User: The target is a DUF1365 domain-containing protein from Acidobacteriota.

Target sequence: MNGLYVGTVRHRRFAPRPHAFTYPVFMALLDLDGLEAAMGVSRLLGFNRFAWAAYDDRDHVGDPARPLRERLAESAASQGFVFPGGRAAILTNLRFLGYCFNPVSYVYAWDEDGRLALVGAEVTSTPWKERILYWMRPGAAGAAHAFDVAKAMHVSPFMPMDLRYRWAFTAPGERLQVRMGLRRGDELLFDADLRMDRRDWTAREVRRALLTFPLHTFKVITAIHWEALKLWLKRVPVYTKPNMPAPASSQGSPVG

Starting minibinder: LWDSDSDNTPDDRLLLKLEKPFQKIHEKMKKIFKQMIQDYLDNGGPEEGKELYILAVLMYQIMF

Modelled complex:
Amino acid sequence: MNGLYVGTVRHRRFAPRPHAFTYPVFMALLDLDGLEAAMGVSRLLGFNRFAWAAYDDRDHVGDPARPLRERLAESAASQGFVFPGGRAAILTNLRFLGYCFNPVSYVYAWDEDGRLALVGAEVTSTPWKERILYWMRPGAAGAAHAFDVAKAMHVSPFMPMDLRYRWAFTAPGERLQVRMGLRRGDELLFDADLRMDRRDWTAREVRRALLTFPLHTFKVITAIHWEALKLWLKRVPVYTKPNMPAPASSQGSPVG
Amino acid sequence: LWDSDSDNTPDDRLLLKLEKPFQKIHEKMKKIFKQMIQDYLDNGGPEEGKELYILAVLMYQIMF
């Protein structure tokens, strides 16, 4: 069941101003009952350790000391869903050189007849790294599925909770698409569109993905570290107390 | 077994060599962001510098 998915994500925000961007991505579809073995197909992969790309139990819902299938089944049961007894897999971003950029993982669970019976979206919010599972029961296999789910998000007391996700997805096959929209009533606030093609889960395809996609990941890591450095340097000039009278030629401004 | 020589190319050996230096950098950056968080809290959590604190928490959590 293990598979490497390569493609793109398009993000669009519609308010206060339209803003959109598209970037390349790869994700791993991993059988829940063979996570360690899956991460063993290449020496570049890690299981709960630092590596070029790694699966880490800490990056998913529940107690990392327990099997992920059990943690996911408990989450589903807490929402009134029975986790099906067939195969199950997670579509997720891996850690890259120890960094976890994984805003959403998707769980697919099949019944014993091989029908897709349950889908989950594991959303990780920032900056506090809260994880929320949205469980959805698909209809007949082979069709696109769409769901409206109330957003279970911690929001300020100043906002009415009339926010809803709309998910639309295909079962994982040779192609995979997931669409998500967040709405307030009829107003679409933002959406995301994930479109990917399957590659075999092999050492060769993993190496190719790591060599193909690190430029974008390095750009993101570099940009975040650059922003942190700029803010850290601003903190140094901010040690100038704002309530003190500024001397005529001294700074109230940063040195650069 | 050895028929995967194309899967153990010079590129793979270089990538594996680079793992240790990158891990060392990663651990150093975790310490820096942790210190940024501690400095903010030690100053009483002022509104000034809150953006830097939020960034440091985000960075620490995606690294931790």
């Amino acid at each position: 069941m293990n598979g490497l998915y390569v493609g793109t994500v398009r993000h669009r925000r519609f308010a206060p101003r339209p803003h959109a961007f598209t970037y390349p991505v790869f994700m791993a579809l991993l059988d829940l009952d063979g996570l360690e073995a899956a991460m063993g197909v290449s020496r570049l992969l890690g299981f709960n350790r630092f590596a070029w790309a790694a699966y880490d139990d800490r990056d998913h819902v529940g107690d990392p000391a327990r099997p992920l299938r059990e943690r996911l089944a408990e989450s589903a049961a807490s929402q009134g869903f029975v986790f099906p007894g067939g195969r199950a897999a997670i579509l997720t971003n891996l850690r890259f050189l120890g960094y976890c950029f994984n805003p959403v993982s998707y769980v697919y669970a099949w019944d014993e007849d091989g029908r897709l019976a349950l889908v989950g979206a594991e959303v990780t919010s920032t900056p506090w790294k809260e994880r929320i599972l949205y469980w959805m029961r698909p209809g007949a296999a082979g069709a696109a599925h769409a769901f409206d789910v109330a957003k279970a998000m911690h929001v300020s007391p100043f906002m009415p909770m009339d926010l809803r996700y709309r998910w639309a997805f295909t079962a994982p096959g040779e192609r995979l698409q997931v669409r998500m929209g967040l709405r307030r009533g009829d107003e679409l606030l933002f959406d995301a569109d994930l479109r990917m093609d399957r590659r075999d889960w092999t050492a060769r395809e993993v190496r190719r993905a790591l060599l193909t996609f690190p430029l974008h990941t390095f750009k993101v890591i570099t940009a975040i570290h650059w922003e942190a450095l700029k803010l850290w340097l601003k903190r140094v000039p901010v040690y100038t107390k704002p309530n003190m009278p500024a001397p005529a030629s001294s700074q109230g401004s940063p040195v650069g | 077994l050895w028929d995967s020589d194309s899967d153990n190319t010079p590129d793979d050996r270089l990538l594996l060599k680079l793992e240790k230096p990158f891990q060392k950098i990663h651990e150093k950056m975790k310490k820096i962001f942790k210190q940024m968080i501690q400095d903010y809290l030690d100053n009483g959590g002022p509104e000034e510098g809150k953006e830097l604190y939020i960034l440091a928490v985000l960075m620490y959590q995606i690294m931790f």

Reply: All structures and binding effects here are computed, not measured.

User: Is the F64S candidate a stronger or weaker binder than the start?

Reply: Stronger, by prediction, so it becomes the incumbent. At the binder's C-terminus, the F64 backbone hydrogen-bonds to target R58 and R95, while S64 keeps only the R95 bond. Binder M63 loses its own bond to R95, and binder L55 gains contact with target I224. These contacts do not clearly explain the gain, though a small polar residue may suit a position that binds through its backbone.

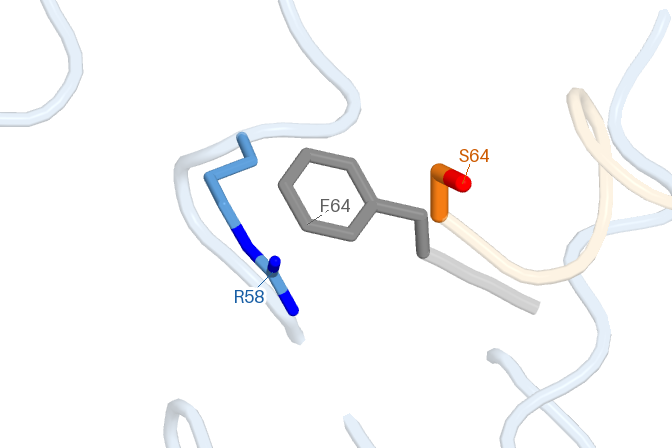
F64S near target R58, with the old side chain gray, the new one orange and the target blue. Here and below, any dashes link polar atoms that lie close in one sampled model; the discussion ignores those that don't recur across predictions.

User: Evaluate the effect of M29V on affinity.

Reply: No discernible effect is predicted, so M29 stays. In helix 1, the methionine rests against target H225, whereas the shorter valine only grazes H225 and Y99. Binder M36 gains contact with target W232 while binder L55 loses I224, so the changes may offset each other.

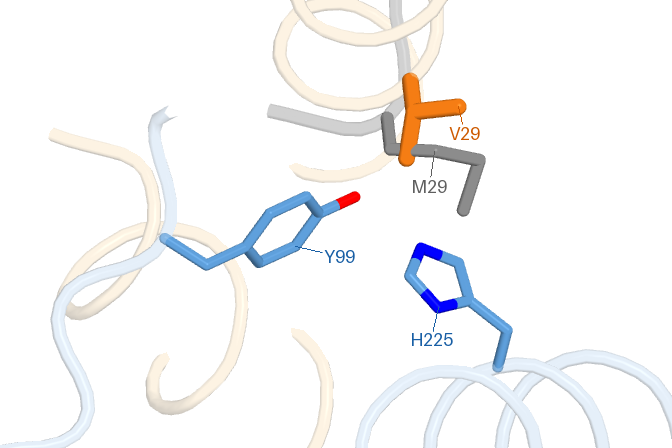
M29V with target Y99 and H225.

User: I only have budget for candidates that improve binding. Does Q23W with H26L qualify?

Reply: It doesn't; predicted binding falls sharply, and neither is kept. Both original helix 1 residues touch target F50, and H26 also meets target G98 and Y99 and hydrogen-bonds to the L97 backbone. The candidate cannot be placed reliably, so its contacts are unknown. Leucine cannot make that side-chain bond and tryptophan may crowd F50, but neither substitution can be blamed alone.

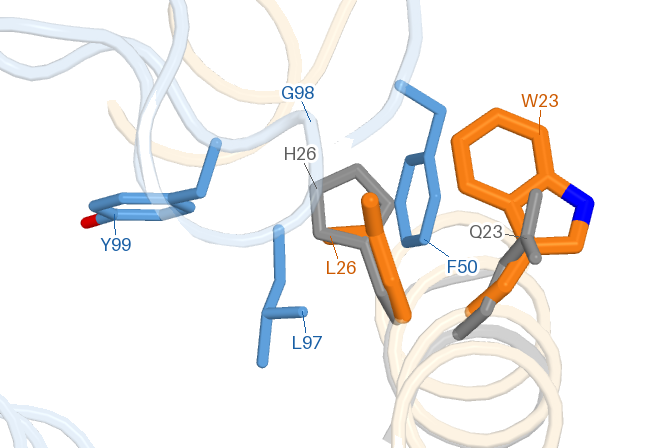
Q23W and H26L with target F50, L97, G98 and Y99.

User: True or false: the L52V candidate binds less tightly than the incumbent.

Reply: False; modelled binding is roughly equal, and L52 stays. This helix 2 leucine touches target A228 and L231, while valine reaches only L231. The A228 contact seems to add little.

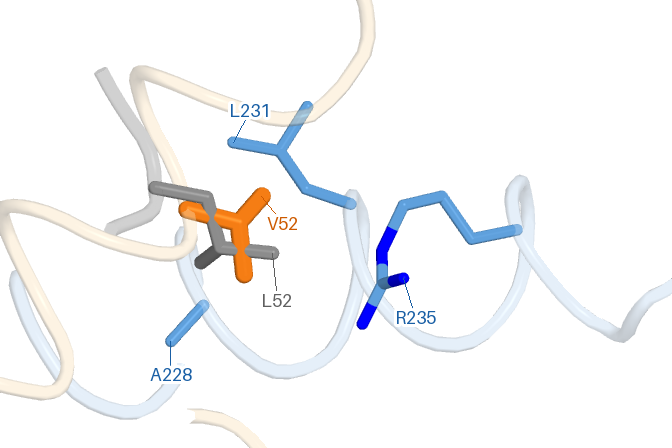
L52V with target A228, L231 and R235.

User: Does Q61N make a stronger or weaker binder?

Reply: Stronger, as computed, and it joins the incumbent. Near the end of helix 2, Q61 bonds through its backbone to target K129. N61 keeps that bond, nestles against K129 and adds a hydrogen bond to the target P127 backbone, probably because the shorter side chain positions its amide better. Binder E19, I54 and M59 also gain contacts with target W52, P127 and H225, respectively.

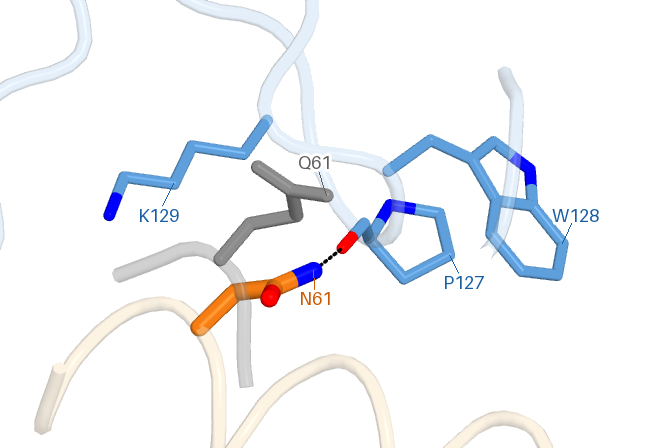
Q61N with target P127, W128 and K129.

User: How does D5L affect affinity?

Reply: Predicted affinity is essentially unchanged, so D5 stays. In the binder's N-terminal loop, the aspartate only brushes target R204 and R207. Leucine finds no lasting partner, and binder M59 loses target H225.

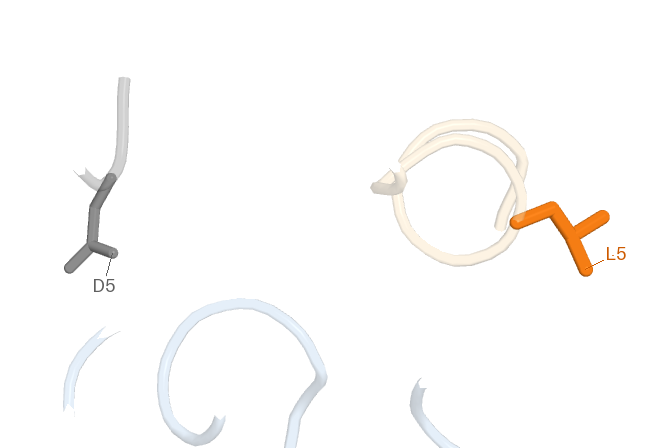
D5L, with the old binder overlaid on the new pose and no target residue close enough to draw.

User: Does P46G earn a place in my budget?

Reply: It doesn't; computed binding is flat, and P46 stays. Neither proline nor the more flexible glycine steadily touches the target from this binder loop. The contact between binder M59 and target H225 again disappears without evident cost.

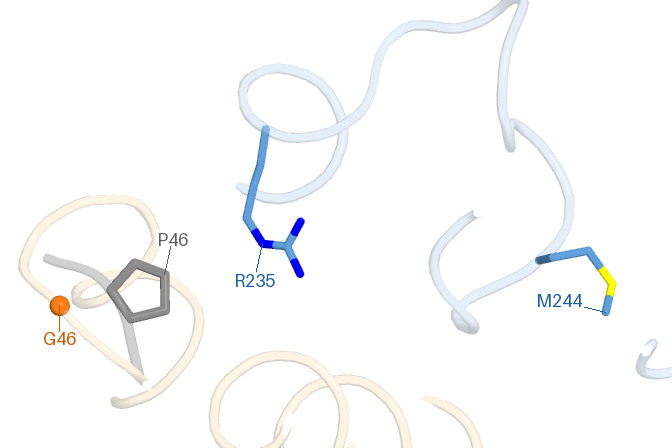
P46G with target R235 and M244.

User: True or false: L1N with L16I weakens binding.

Reply: False; expected binding is about equal, and neither is carried forward. Binder position 1 has no stable contact either way. In helix 1, isoleucine lies against target R43 and L44 just as leucine does, consistent with their similar size and hydrophobicity. A new hydrogen bond from binder T9 to target R207 brings no apparent net benefit.

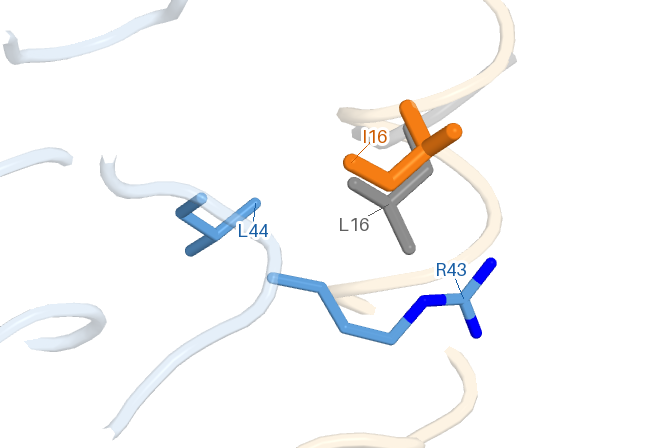
L16I with target R43 and L44.

User: Is the D5Q candidate stronger or weaker than the incumbent?

Reply: Neither; it is predicted to be on par, so D5 remains. Glutamine gives up the faint contacts with target R204 and R207, and binder M59 loses target H225. With polar and hydrophobic replacements both tolerated, this charge appears dispensable in the incumbent.

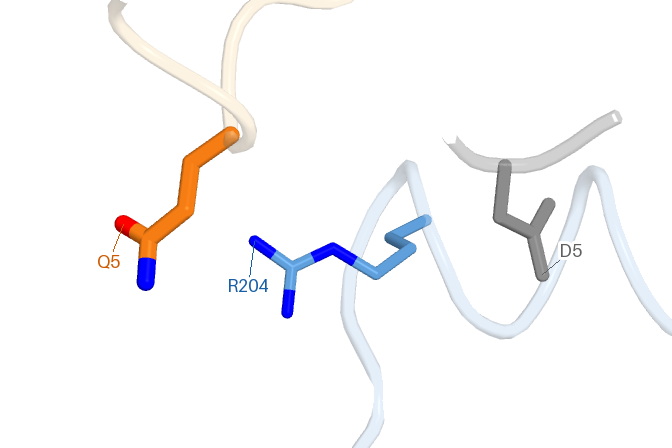
D5Q near target R204, with the old binder overlaid on the new pose.

User: Evaluate the effect of E19Y with M63W on affinity.

Reply: Predicted affinity decreases greatly, and the incumbent stands. In helix 1, E19 forms a salt bridge with target R49 and touches W52; tyrosine contacts F50 and W52 but forfeits the charge pairing. In helix 2, M63 touches target Y99 and bonds through its backbone to R95; tryptophan contacts G98, Y99 and H225 but loses that bond.

The pose also shifts. Binder L18 leaves target W52, binder F22 leaves F50, and binder H26 loses its bond to L97, although the binder's S64 backbone gains one to R58. The added bulk may dislodge helix 1, but the two substitutions' effects cannot be separated.

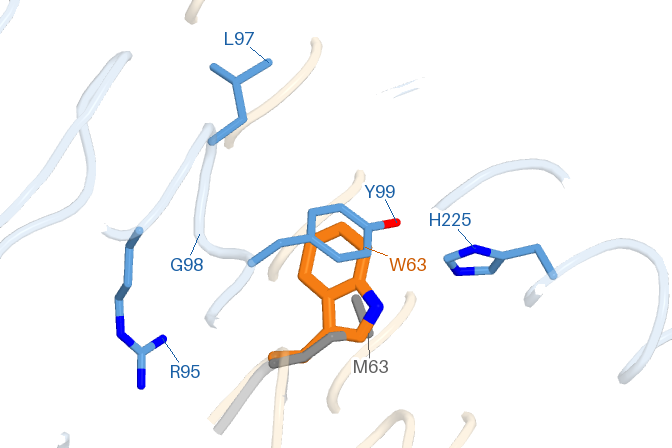
M63W with target R95, L97, G98, Y99 and H225.

User: Does N8Y with D11V qualify for my budget?

Reply: It qualifies; predicted binding goes up, and both enter the incumbent. Neither original residue holds a steady target contact. Now Y8, in the N-terminal loop, leans on target R43, and V11, in helix 1, meets target R207 and L211. Aromatic rings pair well with arginine, and valine suits leucine and arginine's hydrocarbon stem, so either could contribute.

Binder W2 also gains a backbone bond to target R207, and binder D7 a salt bridge with R43. Binder D12, L52 and M59 lose contacts with target L44, W232 and H225, respectively.

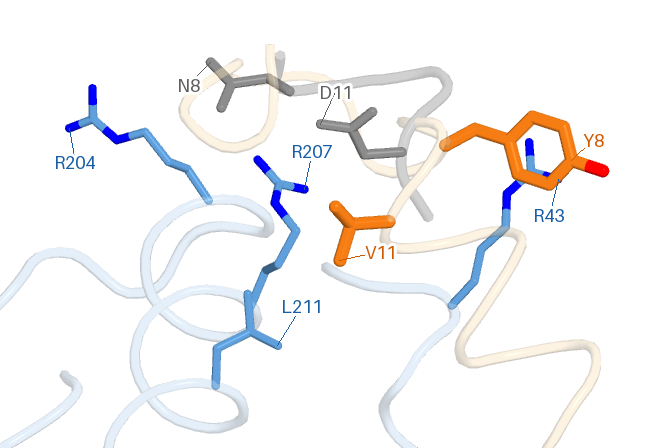
N8Y and D11V with target R43, R204, R207 and L211.

User: True or false: L52V weakens binding in this incumbent.

Reply: False; computed binding is again roughly equal, and L52 is retained. Both side chains reach target L231, so the smaller hydrophobic residue apparently suffices.

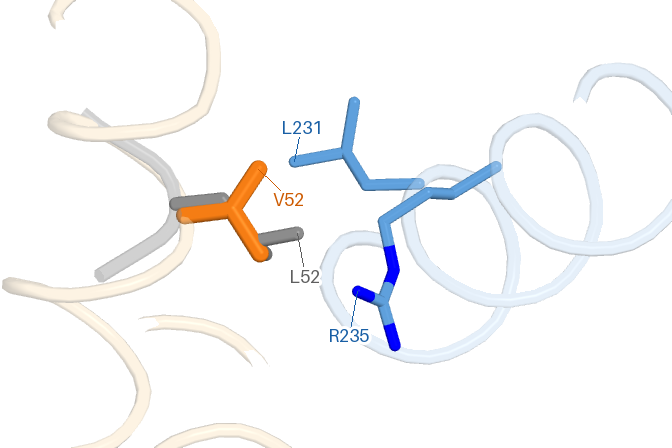
L52V with target L231 and R235.

User: Is the L15M candidate stronger or weaker?

Reply: Neither, by prediction, so L15 stays. Both residues sit against target L44 and W52 from helix 1, with a backbone bond to W52. The longer methionine also reaches target L210 and L211, but its flexibility may cancel the benefit.

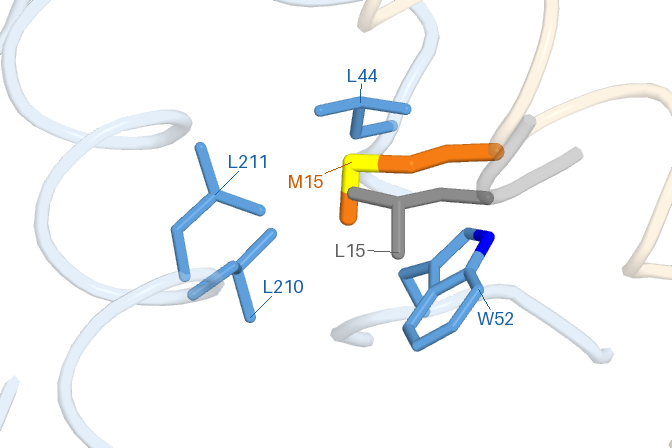
L15M with target L44, W52, L210 and L211.

User: What does M59I do to affinity?

Reply: Nothing discernible in the predictions, so M59 stays. This helix 2 methionine touches target Y99 and I224, while the branched isoleucine keeps only I224. Binder L52 gains target A228, and binder E51 gains L231 but sits near the like-charged target E227. These changes may balance out.

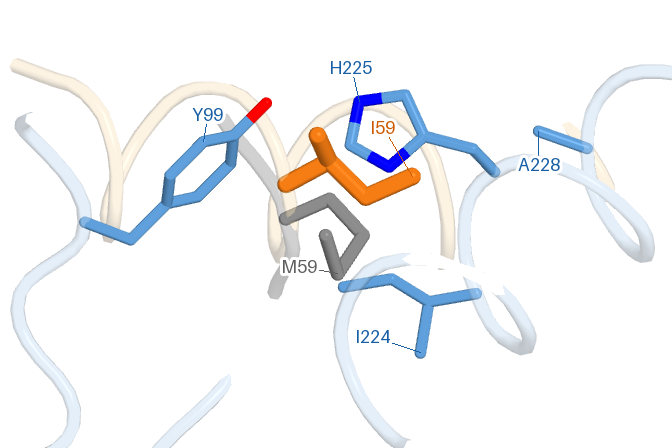
M59I with target Y99, I224, H225 and A228.

User: Is H26E with F33N worth my budget?

Reply: It isn't; expected binding goes down, and both helix 1 substitutions are dropped. E26 still touches target F50, G98 and Y99 but loses the bond to the L97 backbone, perhaps because charged glutamate cannot donate one. Small, polar N33 gives up the phenylalanine's contacts with target H225 and A228. Binder E19 also loses its salt bridge with target R49. Either substitution, or both, could be responsible.

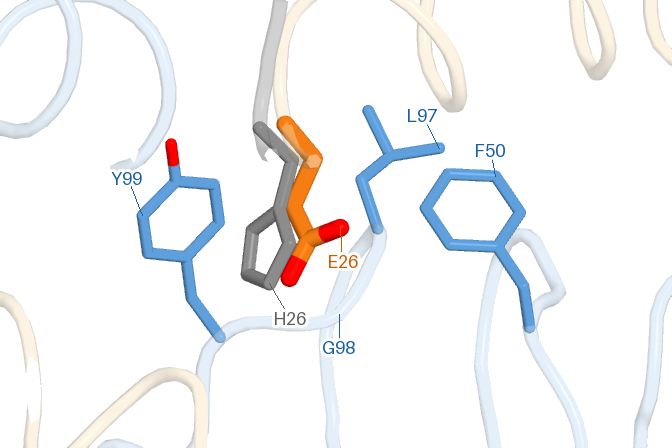
H26E with target F50, L97, G98 and Y99.

User: Which design comes out best overall?

Reply: The one carrying N8Y, D11V, Q61N and F64S: LWDSDSDYTPVDRLLLKLEKPFQKIHEKMKKIFKQMIQDYLDNGGPEEGKELYILAVLMYNIMS

It is predicted to bind far better than the start, with a confidently modelled interface.

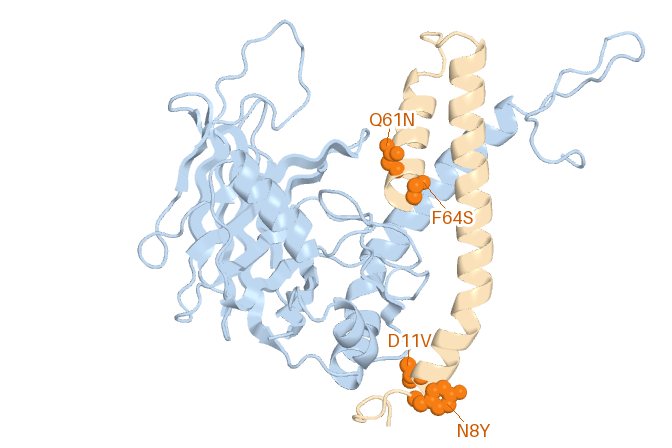
The final complex, with the target pale blue, the binder pale orange and side chains that differ from the start as orange spheres.

User: What does this target want from a binder?

Reply: The predictions favor a hydrophobic helix 1 face, with binder L15, L16, L18 and F22 covering target L44, F50 and W52. Around it, they favor keeping an acid at 19 for target R49, histidine at 26 for the L97 backbone and an aromatic at 33 for H225 and A228, and adding an aromatic at 8 and a small hydrophobic residue at 11 for R43, R207 and L211. Evidence for those five positions comes from paired substitutions.

On helix 2, hydrophobic L55, L58, M59, I62 and M63 cover target I224, P127, Y99 and F101. The predictions favor a short amide at 61 for the P127 backbone, and serine over phenylalanine at the terminus.

They disfavor bulky aromatics at 19 and 63 together, and replacing H26 alongside Q23W or F33N. The substitutions tried at binder positions 1, 5, 15, 16, 29, 46, 52 and 59 leave predicted binding about level, even when they add contacts.